# Mutating a minibinder against a Pseudomonas C39 family protein

The target is a peptidase C39 family protein from Pseudomonas, possibly a single domain of it. The site addressed here combines loops with short stretches of strand and helix.

Target sequence: MPVILASLLWLSACSGPALSPSVQALPESVELSGVPFFQQRAYQSAPATLASLLTAQGEVITPGLLEKPLHLPEDEKGLPERIVEVANRHGLVGYPLQPNLDALLVQVAAGNPVLVHLDEGWLGSPRFALLIGYDRMKRHVILRAGAERRVQMTFSDFLGDWREGGHWAVLLQSPVNVPANVDRARWLQGADALDRAGQANAAAVARRQVGG

The starting design, a helical minibinder of 67 residues: DLEEIVDDFFNRGDDLDDAEEVAGEFIELVARLLESGNPDAQRLKQLWKQLLRQMQRQSAARALASQ

Folding the sequences together gives this model.
């Protein structure tokens, strides 16, 4: 009787959430650096996060310069899609991520900041943030968000806010910087979007990375 | 004095944590000077690329040291 109960408790501990092989091979903790930060006291989160990604590619651009292309503050509807469209016009490939934490952590461990859409509840405003780190032992993520360069959230709180934000996550990055574990078809869809945005050279570069 | 401003940002950027805090401020300065038609605008863009490469090299070295 006691041995069976102890075995069941041990099996419950051993049967906790399974990590994918990709995550099990990752560093325990990662925190990316060299990602510029624009405090959102002066800027809305969408233009601030997009400006961080664009300036990390060497472009000189501010969140204020991105408000008009993003149709802000007048039109917040469809903002996640519009961020990708503006990024494409600037030559960045859009690569949507699967709606699970493992898909995000793999990219962060590869050196790729992840743009996420969070909602802190039904009365809160949606917020865009950059996922730049994680700690698997402490079970938290590290974000560029709000007025702080470095925000820690538990996995549980992050997953809740991310779910309320629609499980939306995307890479917006240089056409030479292929995502970890790249889905070739999805990357090529991002290259097609570059073509439609008038970025034919960037599209050709992106295709060359995966279709040799 | 534009060169003094750039030197101040570049020296603060030598510390990786400081560099991330000042990068946005530096970009806002450069964008403002571009808007005003400052003749040094292209040089400032090149200095941003230099600062960015320094930040990214320090970030890579810090990541390797933590493994």
């Amino acid at each position: 009787m006691p041995v069976i109960l102890a075995s069941l408790l041990w099996l419950s501990a051993c049967s906790g959430p399974a990590l994918s092989p990709s995550v099990q091979a990752l560093p325990e903790s990662v925190e990316l650096s060299g990602v510029p930060f624009f405090q959102q006291r002066a800027y809305q989160s969408a233009p601030a996060t997009l400006a961080s990604l664009l300036t990390a590619q060497g472009e000189v651009i501010t969140p204020g310069l991105l408000e008009k292309p993003l149709h802000l503050p007048e039109d917040e509807k469809g903002l996640p899609e519009r961020i990708v469209e503006v990024a494409n016009r600037h030559g960045l490939v859009g690569y949507p991520l699967q709606p699970n934490l493992d898909a995000l952590l793999v990219q962060v461990a590869a050196g790729n900041p992840v743009l996420v859409h969070l909602d802190e509840g039904w009365l809160g405003s949606p917020r865009f943030a950059l996922l730049i780190g994680y700690d698997r032992m402490k079970r938290h993520v590290i974000l560029r968000a709000g007025a702080e360069r470095r925000v820690q959230m538990t996995f549980s709180d992050f997953l809740g806010d991310w779910r309320e934000g629609g499980h939306w996550a995307v890479l917006l990055q240089s056409p030479v910087n292929v995502p970890a574990n790249v889905d070739r078809a999805r990357w090529l869809q991002g290259a097609d979007a570059l073509d439609r945005a008038g970025q034919a050279n960037a599209a050709a570069v992106a295709r060359r990375q995966v279709g040799g | 004095d534009l060169e003094e401003i750039v030197d101040d940002f570049f020296n603060r950027g030598d510390d990786l944590d400081d560099a991330e805090e000042v990068a946005g401020e530096f970009i806002e300065l450069v964008a403002r000077l571009l808007e005003s038609g400052n003749p040094d605008a292209q040089r400032l863009k090149q200095l941003w690329k230099q600062l960015l490469r320094q930040m990214q090299r320090q970030s890579a070295a810090r990541a390797l040291a933590s493994q």

All structures and outcomes below were computed rather than measured in an experiment. Mutations always refer to the binder, and each design was made from the running best, initially the starting design.

## E20Y+Q56L

Glu20, on the binder's second helix, lay against target Ser33 and Gly34, hydrogen-bonded to the Gly34 backbone and formed salt bridges with target Arg144 and Arg149. Binder Gln56, on the third helix, bonded to the backbone of target Ala56.

The E20Y+Q56L design was predicted to be by far the weaker binder. It had no reliable docked position. Losing the salt bridges may have hurt, but the two mutations cannot be separated.

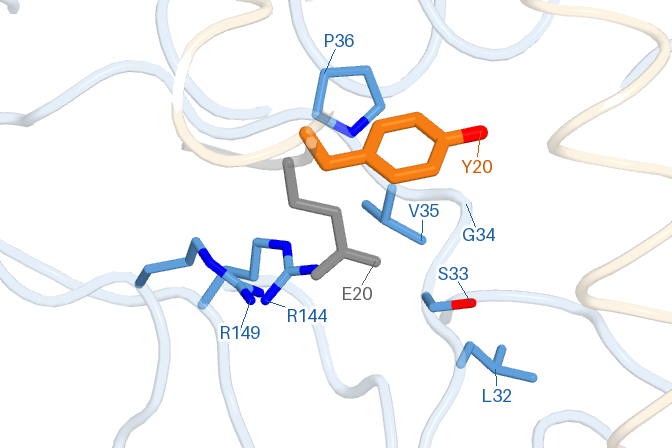
E20Y, with the old side chain gray, the new one orange and target residues, including Gly34, Arg144 and Arg149, blue. These views use one predicted model apiece and draw its polar contacts as dashes; the description keeps to bonds found in a majority of the models.

## W48K+Q67G

Binder Trp48, on the third helix, nestled among target Pro36, Thr55, Gly58 and Val60 and hydrogen-bonded to the Thr55 backbone. The binder's last residue, Gln67, had no lasting contact.

Here W48K+Q67G sharply lowered predicted binding. The binder's placement became uncertain, plausibly because a flexible, charged lysine is a poor substitute for a broad ring on a largely nonpolar patch.

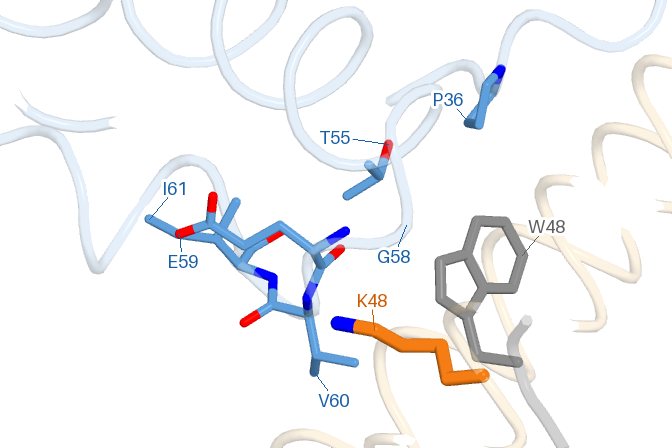
W48K laid onto the earlier design's pose, near target Pro36, Thr55, Gly58 and Val60.

## E21D+Q56R

Binder Glu21, on the second helix, only grazed target Arg149, while binder Gln56 bonded to the backbone of target Ala56.

The binder with E21D+Q56R underperformed the running best in the prediction. Its Asp21 formed a salt bridge with target Arg149, and its Arg56 kept the backbone bond. However, binder Glu20 lost its own bridge to that arginine and its packing against target Ser33 and Gly34, which may have outweighed the gain.

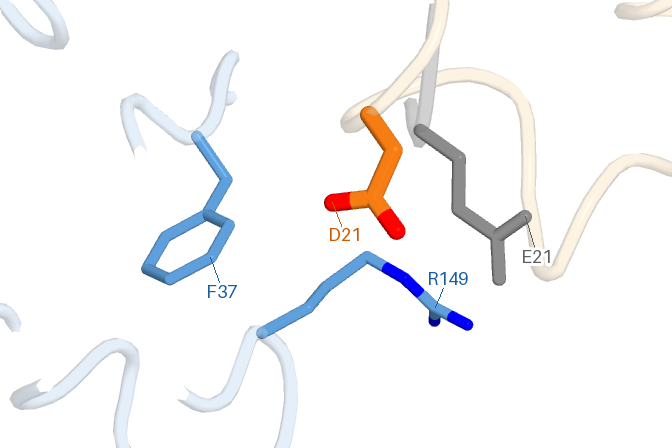
E21D beside target Phe37 and Arg149.

## S66Q

Ser66, at the end of the binder's third helix, had no consistent partner on the target.

All told, the S66Q design was predicted to bind more strongly, and it became the running best. Binder Gln66 found no steady partner either, and binder Trp48 lost its hydrogen bond to target Thr55, so the contacts do not explain the gain.

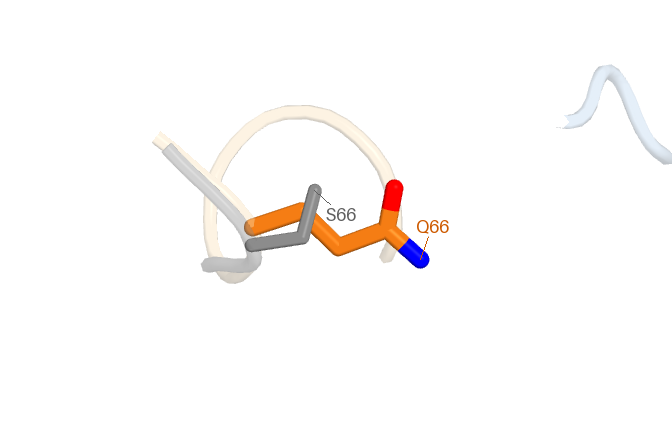
S66Q, with no target residue close enough to draw.

## K49R+L52Y

On the binder's third helix, Lys49 brushed target Gly58, and Leu52 rested on target Ala56.

Following K49R+L52Y, the modelled complex was much less stable. No dependable arrangement emerged. Tyrosine may be too bulky for the space beside target Ala56, although the arginine could also have contributed.

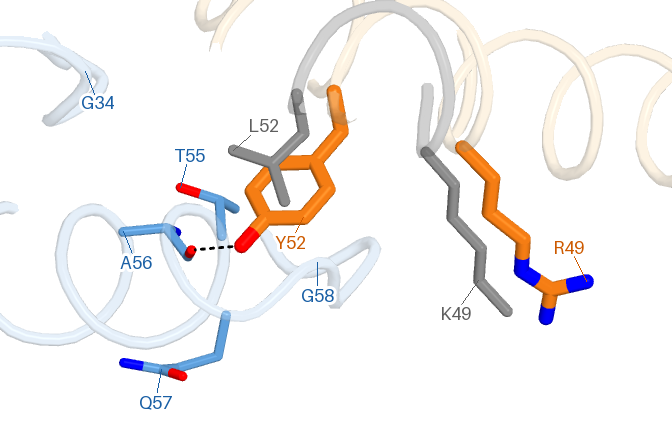
K49R+L52Y near target Gly34, Ala56 and Gly58.

## E20W+W48S

In the running best, binder Glu20 kept its packing and salt bridges and bonded to the backbones of target Gly34, Val35 and Phe37. Binder Trp48 covered target Pro36, Thr55, Gly58 and Val60.

Per the model, E20W+W48S probably impaired recognition of the target severely. The binder could not be placed with confidence, perhaps because a charged anchor and a large packing surface vanished together.

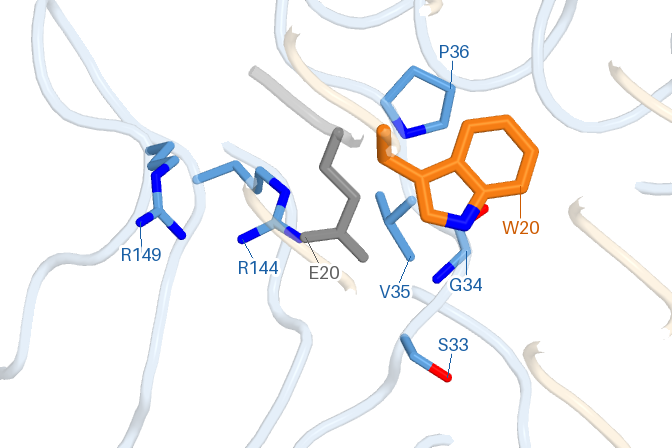
E20W near target Ser33, Gly34, Arg144 and Arg149.

## E20L+W48A+L52V

This design replaced binder Glu20, paired with the target arginines, along with binder Trp48 over target Pro36 and Val60, and binder Leu52 against target Ala56.

Toward the target, it was computed to be a much weaker binder. No trustworthy binding mode appeared. Leucine cannot form salt bridges, and the smaller alanine and valine probably left the interface underfilled.

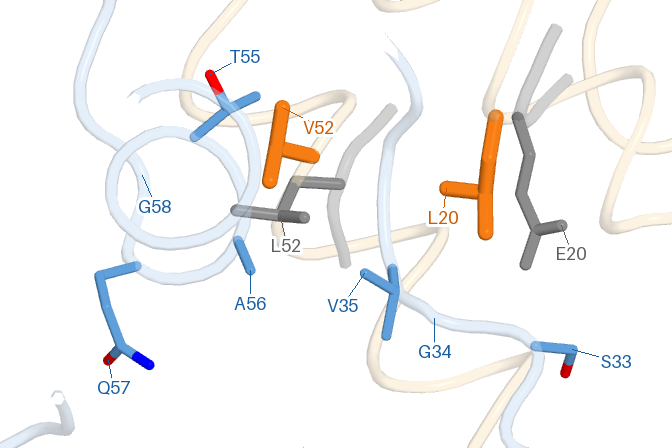
E20L and L52V near target Ser33, Gly34, Thr55 and Ala56.

## E20D+A31V+L52I

Binder Glu20 held the target's Gly34 loop and both arginines. Ala31, on the binder's second helix, scarcely reached target Val60, Thr62 and Leu65, and binder Leu52 touched target Ala56.

Here E20D+A31V+L52I raised predicted binding, and all three mutations joined S66Q in the running best. Binder Asp20 kept the backbone bonds and the bridge to target Arg144, gave up target Arg149, and added packing against target Val35 and Arg144. Binder Val31 settled against target Thr62 and Leu65, while binder Ile52 reached target Gly34 and Pro36 as well as Ala56. A snugger fit with the charge preserved is a likely reason, though no single mutation can take the credit.

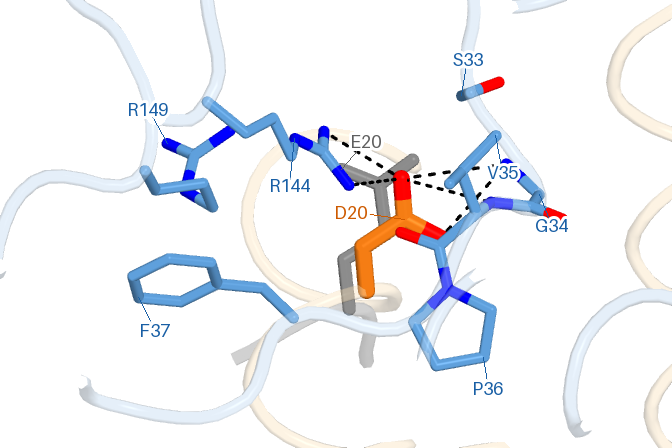
E20D with target Ser33 through Phe37, Arg144 and Arg149.

## E21D+A63L

Binder Glu21 now hydrogen-bonded to target Gln39. Ala63, late in the binder's third helix, made no regular contact.

The binder with E21D+A63L was predicted to outbind the running best and replaced it. Its Asp21 formed a salt bridge with target Arg149, its Leu63 lay against target Val30 and Leu32, and its Arg62 gained a bond to the backbone of target Glu31.

E21D had earlier been part of a losing pair. This time binder position 20 had already released target Arg149, so the two acids may no longer have competed. The leucine's new nonpolar contacts could equally explain the gain.

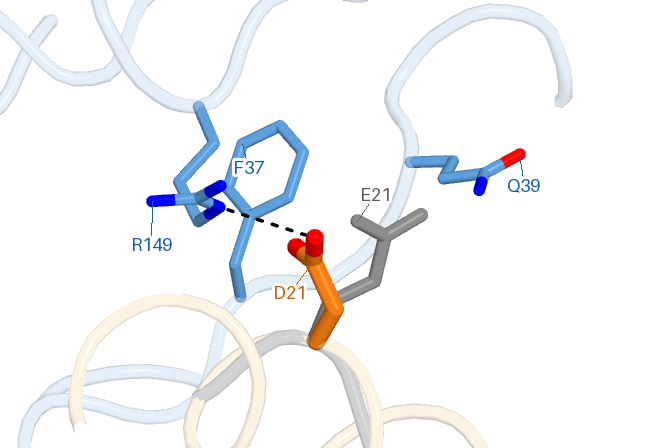
E21D beside target Phe37, Gln39 and Arg149.

## A19M+R62F

Ala19, on the binder's second helix, had no lasting contact. Binder Arg62, on the third, bonded to the backbone of target Glu31.

All told, the A19M+R62F design was predicted to bind far more weakly. Neither new side chain engaged the target, and binder Ile52 shifted from target Pro36 toward Gln57 and Gly58. Losing the arginine's bond may have let the helix slip, but this pair alone could not show that.

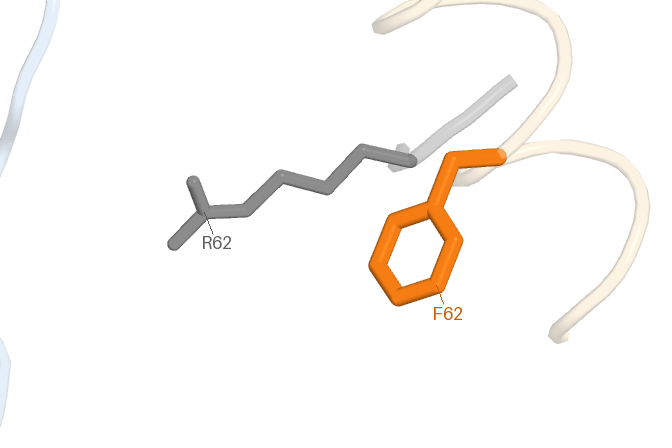
R62F, with the old binder laid onto the new pose and no target residue near enough to draw.

## V31I+L34I

On the binder's second helix, Val31 sat against target Val60, Thr62 and Leu65, and Leu34 just skimmed target Val60.

Following V31I+L34I, the modelled complex was about equally stable, and the running best stayed. Binder Ile31 kept the same partners, while binder Ile34 had no steady one. This patch seems to accept a slightly larger branched side chain without obvious benefit.

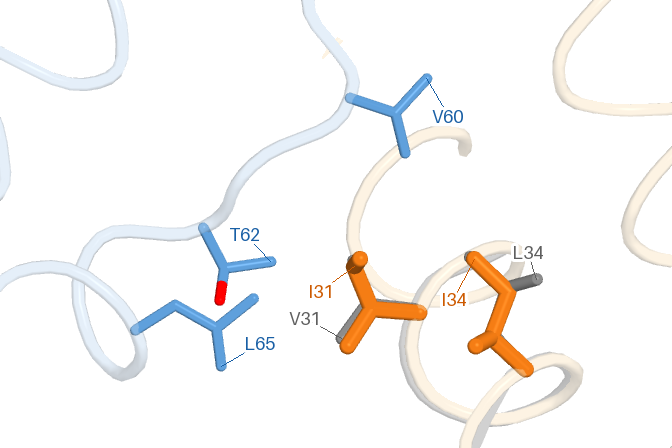
V31I+L34I with target Val60, Thr62 and Leu65.

## S59A+R62F

Ser59, on the binder's third helix, hydrogen-bonded to the backbone and side chain of target Ser33. Binder Arg62 held the backbone of target Glu31.

Per the model, S59A+R62F probably did severe harm to recognition. Neither replacement kept a steady contact, and binder Trp48 lost its packing against target Thr55. Neither new side chain can make the old hydrogen bonds, so either loss might have loosened the helix.

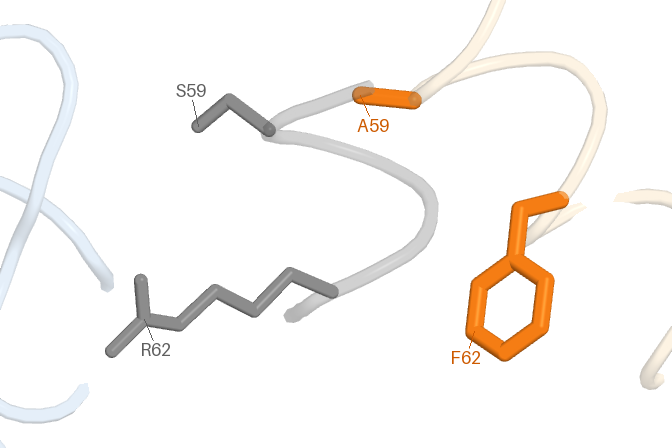
S59A+R62F, with the old binder laid onto the new pose and no target residue within drawing range.

## A19M+S59A

This design changed binder Ala19, which lacked a target partner, and binder Ser59, which bonded to target Ser33.

Its predicted binding was neither clearly stronger nor weaker, so it was not kept. Binder Met19 stayed unengaged, and binder Ala59 only brushed target Ser33 and Gly34. The serine's bonds appeared dispensable, which pointed to R62F as the problem in both pairs containing it.

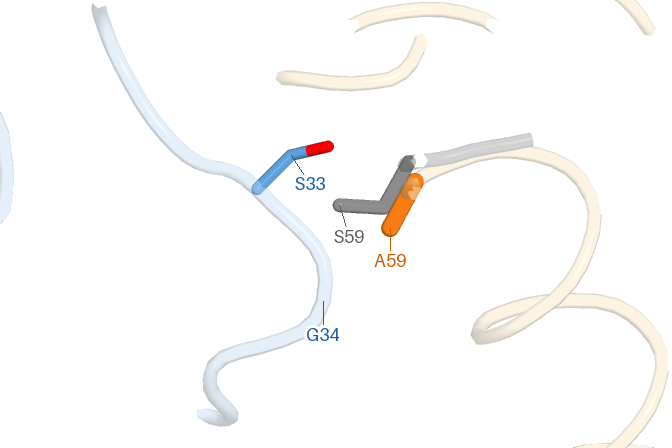
S59A beside target Ser33 and Gly34.

## M55V

Met55, midway along the binder's third helix, made only glancing contact with target Gly34.

Here M55V greatly lowered predicted binding. Binder Val55 had no lasting contact, binder Ile52 left target Pro36, and binder Gln56 lost a bond to the target Gly34 backbone. The methionine's faint contact hardly explains so large a drop. Valine, which branches near the backbone and suits helices less well, may have altered how the helix sat.

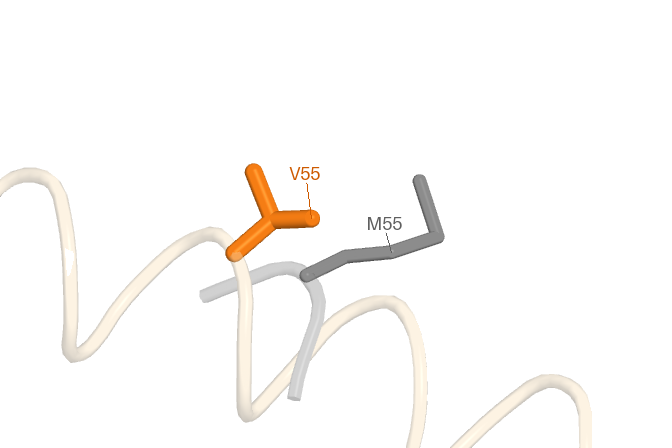
M55V, with the old binder laid onto the new pose and no target residue close enough to show.

## W48F

Binder Trp48 spanned target Pro36, Thr55, Gly58 and Val60 and bonded to the backbones of target Thr55 and Glu59.

The binder with W48F fell far short of the running best in the prediction. Its Phe48 retained only target Thr55 and Gly58. Aromatic character alone was apparently insufficient, since phenylalanine lacks both tryptophan's reach and its hydrogen-bonding ring NH.

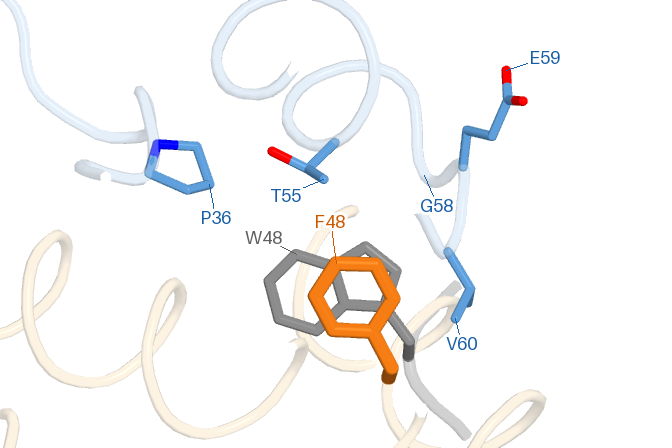
W48F among target Pro36, Thr55, Gly58, Glu59 and Val60.

## R62F

Binder Arg62, bonded to the backbone of target Glu31, was now mutated alone.

All told, the R62F design was predicted to bind much more weakly. Binder Phe62 found no stable partner, and binder Ile52 again moved from target Pro36 toward Gln57 and Gly58. This mutation was enough by itself to cause a large drop, suggesting that the arginine helps position the third helix.

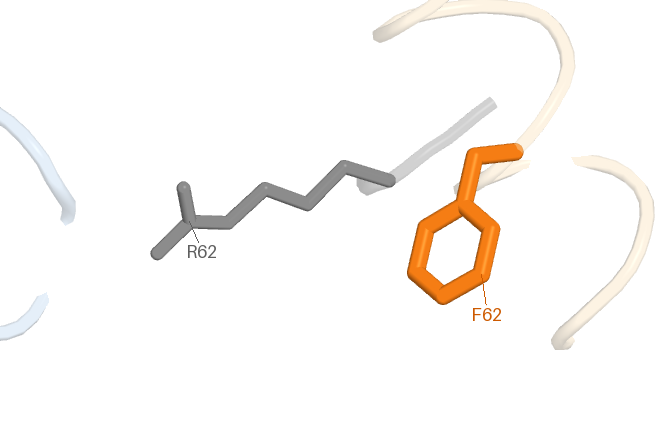
R62F alone, with the old binder laid onto the new pose and no target residue near enough to show.

## The final design: E20D+E21D+A31V+L52I+A63L+S66Q

The overall best was the design reached with E21D+A63L. It was predicted to bind far better than the start, with a confidently modelled interface.

Final sequence: DLEEIVDDFFNRGDDLDDADDVAGEFIELVVRLLESGNPDAQRLKQLWKQLIRQMQRQSAARLLAQQ

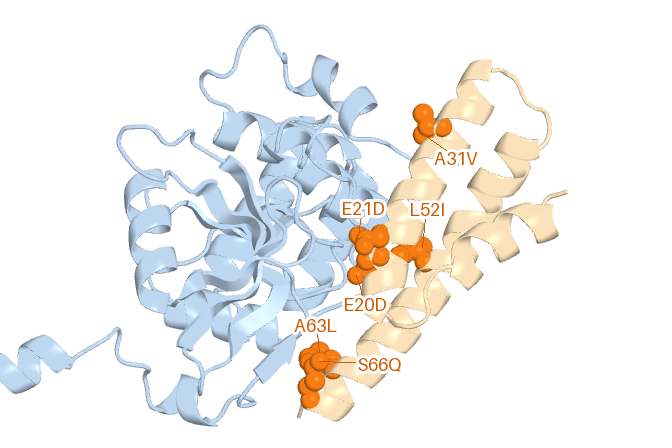
The final complex, with the target pale blue, the binder pale orange and side chains that differ from the start as orange spheres.

## What this target wants from a binder

The predictions favor tryptophan at binder position 48, covering the target patch around Pro36 and Val60, along with methionine at binder position 55 and arginine at 62. A single mutation at each was very costly.

They also favor acids at binder positions 20 and 21, facing target Arg144 and Arg149, and moderately sized nonpolar side chains elsewhere on the binder: valine or isoleucine at 31, isoleucine at 52 and leucine at 63. These preferences came from combined mutations, so their separate worth is uncertain. Binder Gln66 helped for unclear reasons, although in the final model it bonded to the backbone of target Glu31.

The predictions argue against phenylalanine at binder positions 48 or 62 and valine at 55, and more tentatively against uncharged side chains at 20 or tyrosine at 52. Binder positions 19, 34 and 59 appeared more forgiving.